Tuning an antibody Fv against a GIY-YIG domain protein

The starting design is an antibody Fv set against a GIY-YIG domain-containing protein from Candidatus Omnitrophota, with its heavy chain lying across a strand and its light chain reaching toward charged side chains nearby. All structures here are computed, and every verdict on binding is a prediction drawn from a modelled interface, not a measurement.

Target sequence, possibly one domain of the protein: MRRKTLVVRKESKREGRFWAYIVECIDGTYYTGFTNDLEKRIKRHNDGLASKYTRSRLPVKFVWTKEYRQLGLALKAEIMIKGLTRLQKESLVKGKQL

Starting design: VH: EVKLHQSGAELVNPGASVKISCKAPGYGSDNAPTEWVKQRPGHGLEWIGEILPSIGKANYNEKFKDKATFTADTSSNTAYMQLSSLTSDDSAVYYCAKGVYSYWGQGTTVTVSS VL: DIELTQSPSSMYASLGERVTITCKASQDISDRLNWFQQKPGKSPKTLIYHTSRLNDGVPSRFSGSGSGQDYSLIISSLEFEDMGIYYCLQRVGRPPTFGGGTKLELK

Modelled complex:
Amino acid sequence: MRRKTLVVRKESKREGRFWAYIVECIDGTYYTGFTNDLEKRIKRHNDGLASKYTRSRLPVKFVWTKEYRQLGLALKAEIMIKGLTRLQKESLVKGKQL
Amino acid sequence: EVKLHQSGAELVNPGASVKISCKAPGYGSDNAPTEWVKQRPGHGLEWIGEILPSIGKANYNEKFKDKATFTADTSSNTAYMQLSSLTSDDSAVYYCAKGVYSYWGQGTTVTVSS
Amino acid sequence: DIELTQSPSSMYASLGERVTITCKASQDISDRLNWFQQKPGKSPKTLIYHTSRLNDGVPSRFSGSGSGQDYSLIISSLEFEDMGIYYCLQRVGRPPTFGGGTKLELK
């Protein structure tokens, strides 16, 4: 029997460890992103190398993360979270349902 | 509503270690940092540090980096703080908090005997 | 570290009195100040976040104000249940730091 992994036929189905996240900036605003390495990503943000938005609002720190096993799921989560209002993001950070 | 439940009071000898638990049943306890705070009588509140349970990443206040060690067990929604090499200065009430201080544990009293 | 200096360290006040507690930061914290109440034998409870936003369930007699380095918590008409210790917190600097507390006692 040929070994069938659910390894990605396209990049969006790539398996691994991925995260969607929210960081809090120094001015209190939120920034939403995704990554395959939270430690490297927060370092890139705080080194001013990750995004224009956070670069002018350092330091940043994680206030919410969620792990996904497929790249496409993490990207989908990032898009959904970016569409939330500030109050909805606050509720998510506080552990409430949206 | 999320409620944080901490382990019970500890009476310990100098030089010993203690491990305090903080259980957060309900919404994804691994999704947000767990913060740890020390309160000594008459000394107010001190931030010890935090752990992001999803990857086990801890950030410590420099004052406590050789005193406290954070771990987390996401399967049980429980975070832990171990205090080592206990002295009388470590006698305090210790709190956990989550959701940017939206939820607090009830506190764990640690008493280091003389 | 950013130091938060609360004033007064303790006070007595009468029922119905207007109470003002101040918190001064050693540097600008950009309106990012939280206030907590701790009743005897209890854990802290969030009253106000982001300088002036009341947390859910907090009575409207509580208010917060300030900017830059200077912040205040105001109780417009003191009630018996308001006795306890009040703390301010900043999370702008690393590490986060608390004020030394203000003990509020009934006269």

Binder residues are marked heavy or light and numbered sequentially along each chain; unmarked residues belong to the target. Heavy CDR-H1 and CDR-H2 cover the strand from Phe62 to Thr65 and the helical Leu38 and Glu39, while CDR-H3 rests on Lys94. The light chain forms salt bridges with Glu24, Glu90 and Lys96. Each step mutates the template, the best design so far.

What does heavy p.Val100Tyr do, in CDR-H3, where the valine only grazes Val63 and Val93? It underperforms badly in silico, and the starting design remains the template. No reliable pose emerges, perhaps because the aromatic ring is too large for the site.

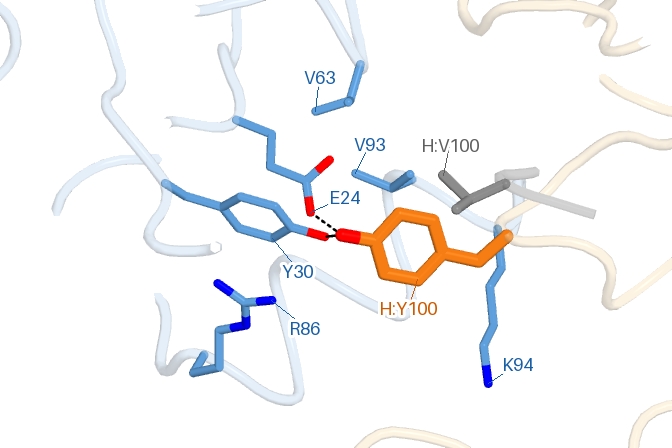
Heavy p.Val100Tyr near Glu24, Tyr30, Val63 and Val93, with the old side chain gray, the new one orange and target residues blue. These views use one predicted model apiece and draw its polar contacts as dashes; a bond that most other predictions lack is treated as absent in the text.

How does heavy p.Asn31Gln + p.Val100Tyr fare? Heavy Asn31, in CDR-H1, lies against Trp64 and Thr65 and shares a backbone hydrogen bond with the latter. The pair scores far below the template and is dropped. Again the model finds no convincing pose; since the tyrosine alone does the same, this says little about the glutamine.

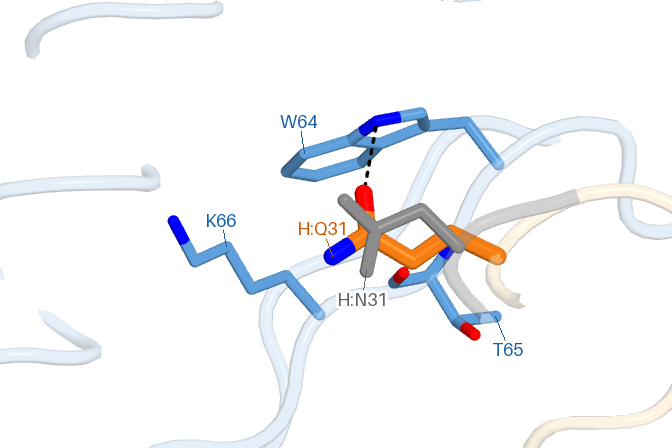
Heavy p.Asn31Gln beside Trp64, Thr65 and Lys66.

What about light p.Val92Arg, in CDR-L3, where the valine just brushes the loop residue Ile26? The modelled interface improves, and this becomes the template. The arginine settles against Ile26. Its long aliphatic stem probably spans a gap that valine cannot, and its charge may suit the neighbouring Asp27, although no salt bridge appears.

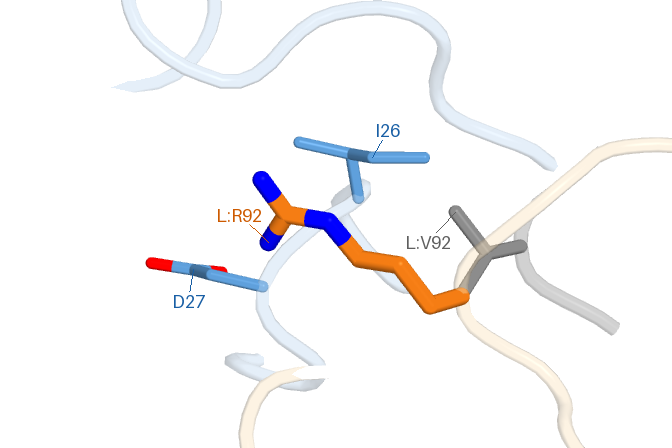
Light p.Val92Arg beside Ile26 and Asp27.

And heavy p.Asn31Gln on its own? In this template the asparagine rests on Trp64, Thr65 and Lys66, with its backbone bonded to Thr65. The variant is expected to be a stronger binder and is carried forward. Glutamine keeps the backbone bond but packs only on Thr65, so the contacts do not account for the gain.

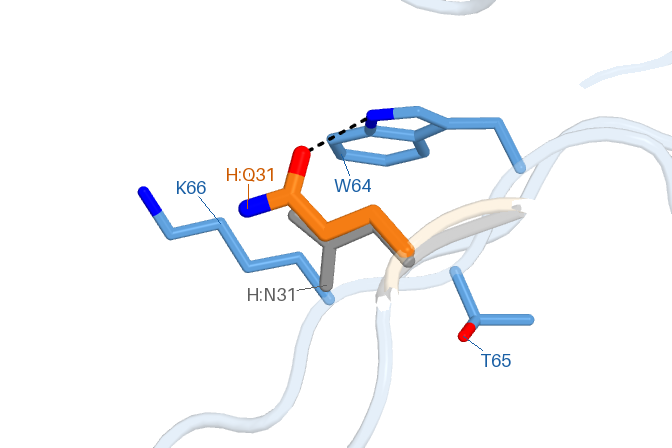
Heavy p.Asn31Gln with Trp64, Thr65 and Lys66.

What follows from heavy p.Gly99Phe + light p.Arg92Glu? The CDR-H3 glycine skims Val93 and Lys94, and the arginine leans on Ile26. The modelled interface deteriorates sharply, so neither mutation is kept. There is no dependable pose to inspect. A ring replacing glycine could crowd the loop, and an acid could be repelled near Asp27, but this step cannot separate the two.

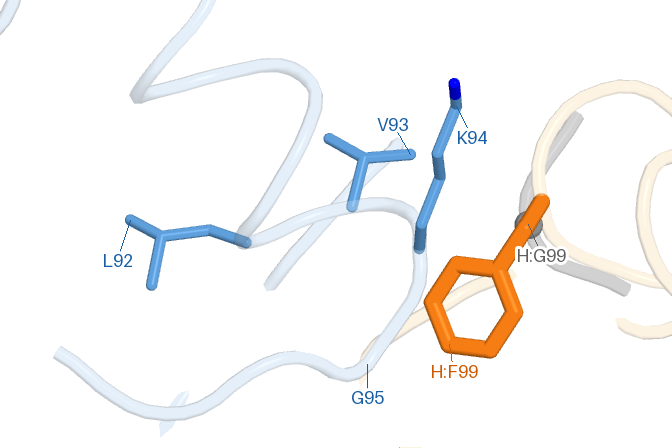
Heavy p.Gly99Phe, laid onto the earlier design's pose, near Leu92, Val93, Lys94 and Gly95.

Where does heavy p.Ala32Gln + p.Ser54Pro lead? The CDR-H1 alanine lightly touches Val63 and Val93, and the CDR-H2 serine hydrogen-bonds to Thr65. The pair outperforms the template in silico and replaces it. The proline lies against Trp19 and Leu38, while the glutamine brushes Val63, Trp64 and the stretch from Leu92 to Gly95. Heavy Ile55 now reaches Phe62 and heavy Lys57 pairs with Glu39, though heavy Tyr27 lets go of Val93, Lys94 and Gly95. Trading a polar bond for hydrophobic packing may help, but neither mutation can be credited alone.

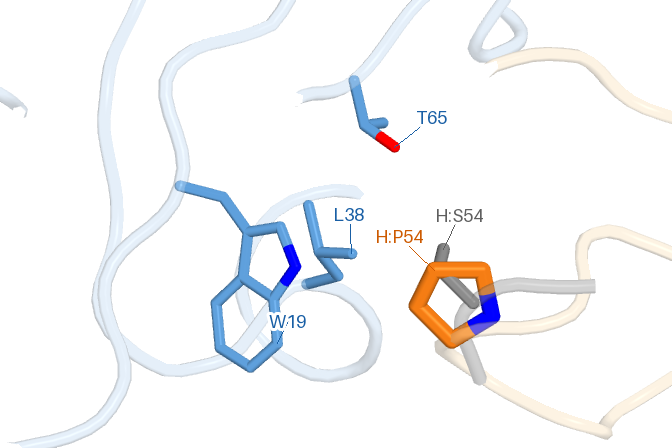
Heavy p.Ser54Pro among Trp19, Leu38 and Thr65.

How does heavy p.Lys57Arg affect CDR-H2, where the lysine forms that salt bridge with Glu39? It scores level with the template, which stays. Arginine makes the same bridge, suggesting that either long, positive side chain serves here.

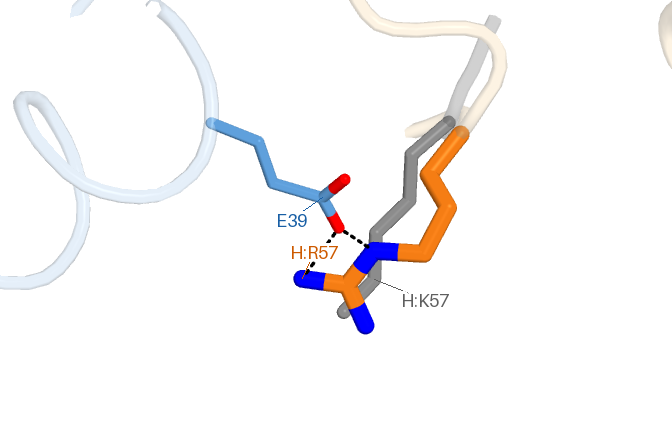
Heavy p.Lys57Arg facing Glu39.

What if the same lysine undergoes heavy p.Lys57Thr instead? The result is expected to be a weaker binder and is set aside. Short and neutral, threonine hardly reaches Glu39. Heavy Pro54 leaves Trp19 and light Asp56 loses a bridge to Lys94, but both also happen with arginine, so the missing charge pair is the likelier cause.

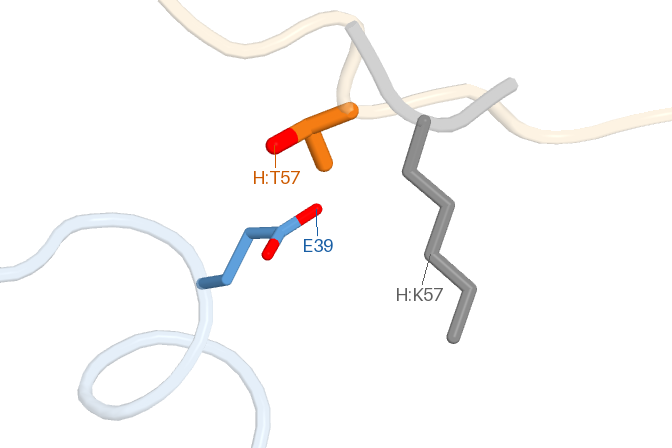
Heavy p.Lys57Thr facing Glu39.

What comes of heavy p.Tyr27Phe, which removes the hydroxyl from a CDR-H1 ring resting on Gln97? The modelled interface is about as good as before, and the template is retained. Phenylalanine only skims Gly95, so the Gln97 contact seems dispensable. Heavy Gln32 gains a bond to the Leu92 backbone, while the bridges from heavy Glu35 to Lys61 and heavy Lys57 to Glu39 disappear, a reminder that a lost contact does not always mean a worse outcome.

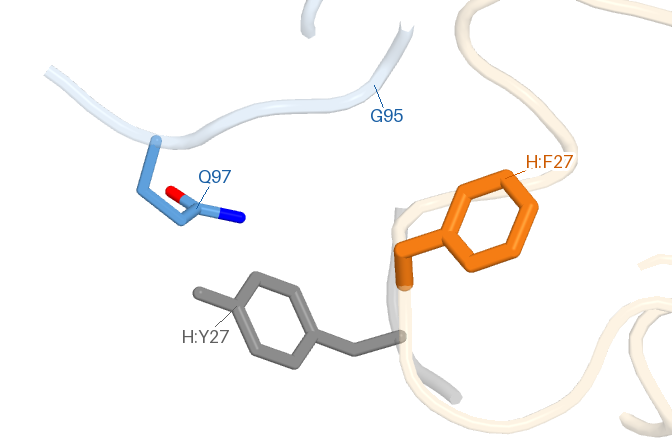
Heavy p.Tyr27Phe near Gly95 and Gln97.

What happens with heavy p.Gly99Leu, at the glycine beside Val93 and Lys94? This variant falls far below the template in silico and is discarded. Leucine finds no lasting contact with the target. Heavy Tyr101 moves onto Val93 and Lys94, while heavy Val100 leaves Val63 and heavy Ser102 leaves Lys94. Together with the phenylalanine variant, this suggests that CDR-H3 needs glycine's small size or backbone freedom to hold its shape.

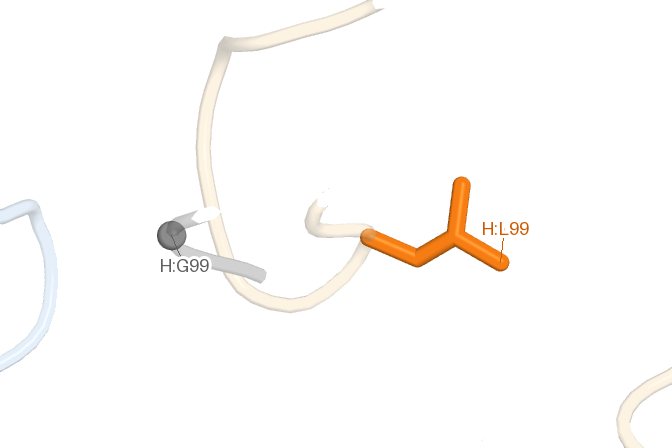
Heavy p.Gly99Leu, with the old binder laid onto the new pose and no target residue close enough to draw.

How about heavy p.Asp30Ser + p.Val100Tyr? The CDR-H1 aspartate grazes Thr65, and the valine by now sits against Val63. A much weaker binder is predicted, leaving the template in place. The serine still grazes Thr65, and the tyrosine hydrogen-bonds to Glu24 and Tyr30 and packs on them and Val93. Yet heavy Ile55 loses Phe62, heavy Lys57 loses Glu39 and light Arg94 loses Pro59. The ring may win its contacts by displacing the rest of the binder.

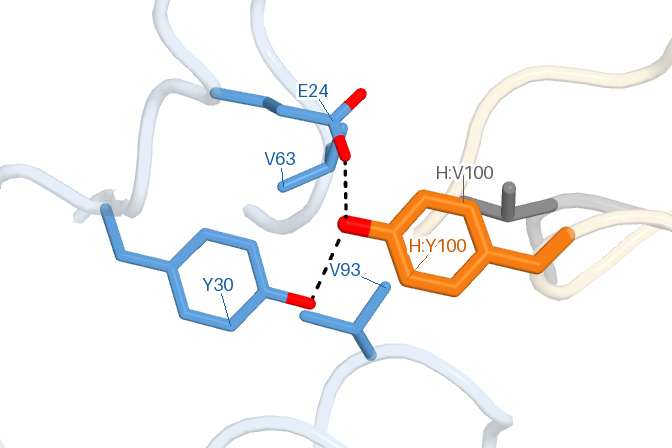
Heavy p.Val100Tyr among Glu24, Tyr30, Val63 and Val93.

What difference does heavy p.Leu52Ile make, where the CDR-H2 leucine lies on Phe62? It underperforms in silico and is not adopted. Isoleucine also lies on Phe62, and heavy Gln32 even gains backbone bonds to Val93 and Lys94, so the contacts leave the drop unexplained. Branching closer to the backbone may fit this position less comfortably.

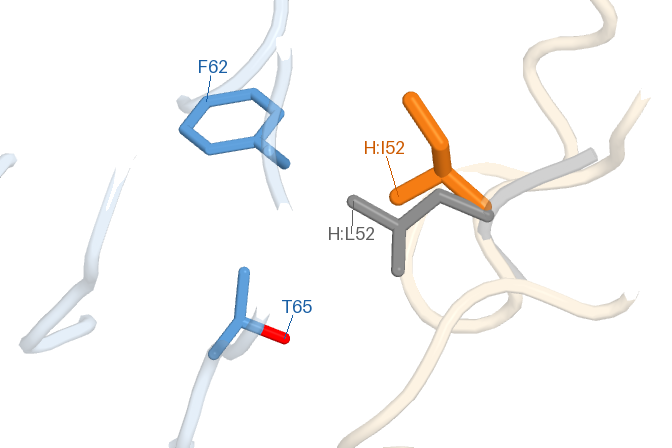
Heavy p.Leu52Ile beside Phe62 and Thr65.

What is the effect of heavy p.Ala58Thr + p.Val100Tyr? The CDR-H2 alanine has no steady hold on the target, while the valine packs on Val63. The modelled interface deteriorates greatly, and the template stands. Threonine stays clear of the target too. The tyrosine bonds to Glu24 and presses on it and Val93, but heavy Pro54 comes off Trp19 and Leu38, and heavy Ile55 off Phe62. Every variant carrying this tyrosine fares poorly, making it the probable cause.

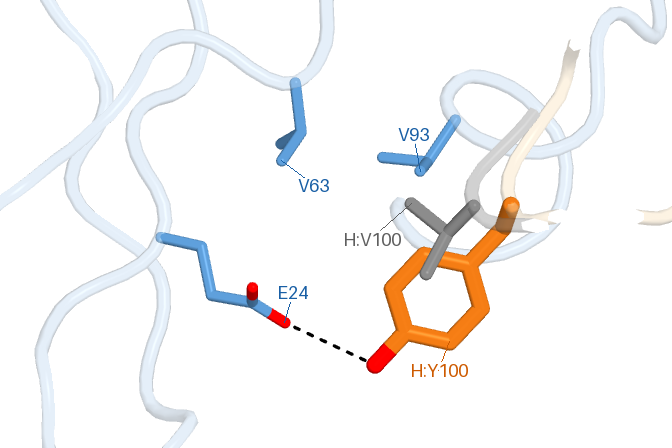
Heavy p.Val100Tyr near Glu24, Val63 and Val93.

What does light p.Arg91Ser bring, given that this CDR-L3 arginine pairs with Glu24 but also sits near the like charge of Lys61? The variant scores far below the template and is rejected. Serine makes no stable contact, and light Arg94 slips off Pro59. The salt bridge apparently outweighs any repulsion from Lys61.

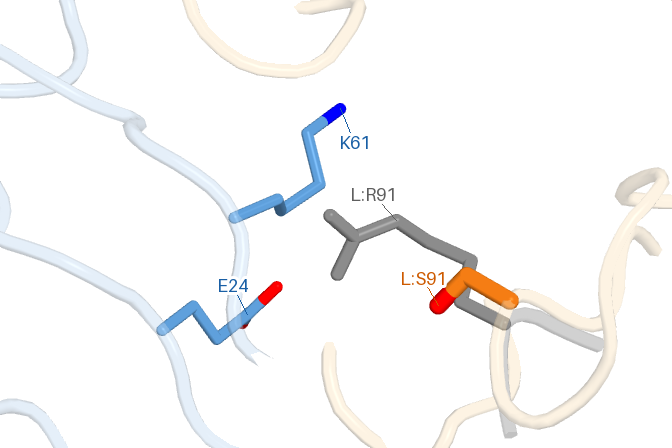
Light p.Arg91Ser near Glu24 and Lys61.

How does heavy p.Glu50His play out, at a CDR-H2 glutamate salt-bridged to Lys61? It is expected to be a far weaker binder, so the template is unchanged. Histidine does not engage the target and the pose shifts, breaking the bridge from heavy Glu35 to Lys61 and the hydrogen bond from light Tyr49 to Glu90. The glutamate probably helps fix the whole binder's orientation, which a mostly neutral histidine cannot do.

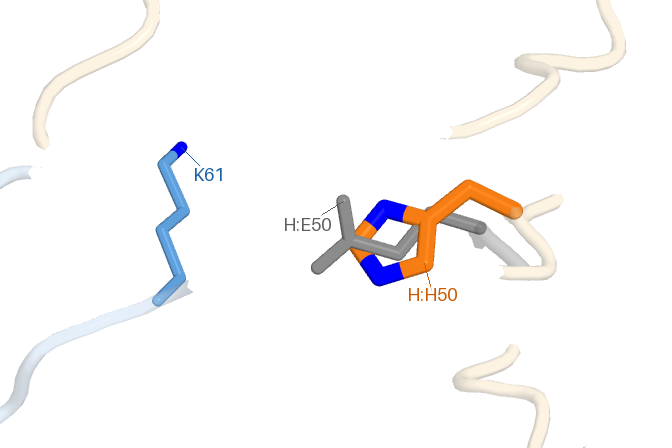
Heavy p.Glu50His beside Lys61.

The best design overall carries heavy p.Asn31Gln + p.Ala32Gln + p.Ser54Pro and light p.Val92Arg. It scores far above the start in silico, though confidence in its predicted interface is only moderate.

Final design: VH: EVKLHQSGAELVNPGASVKISCKAPGYGSDQQPTEWVKQRPGHGLEWIGEILPPIGKANYNEKFKDKATFTADTSSNTAYMQLSSLTSDDSAVYYCAKGVYSYWGQGTTVTVSS VL: DIELTQSPSSMYASLGERVTITCKASQDISDRLNWFQQKPGKSPKTLIYHTSRLNDGVPSRFSGSGSGQDYSLIISSLEFEDMGIYYCLQRRGRPPTFGGGTKLELK

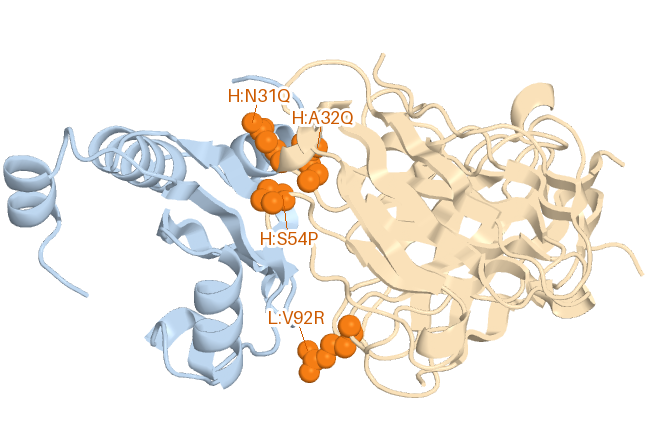
The whole final complex, with the target pale blue, the binder pale orange and side chains that differ from the start as orange spheres.

For this target, the predictions favor matched charges around a closely fitted hydrophobic patch. The clearest anchors are a glutamate at heavy 50 for Lys61 and an arginine at light 91 for Glu24, supported by lysine or arginine at heavy 57 for Glu39. They also favor arginine at light 92 against Ile26, glutamine at heavy 31 along Thr65, leucine over isoleucine at heavy 52 on Phe62, and, as a pair, glutamine at heavy 32 with proline at heavy 54, the latter on Trp19 and Leu38. Heavy 27 accepts either tyrosine or phenylalanine. What they disfavor is neutralising the anchors or adding bulk in CDR-H3, where glycine at heavy 99 and valine at heavy 100 do better than the larger residues tried, even when those make new contacts.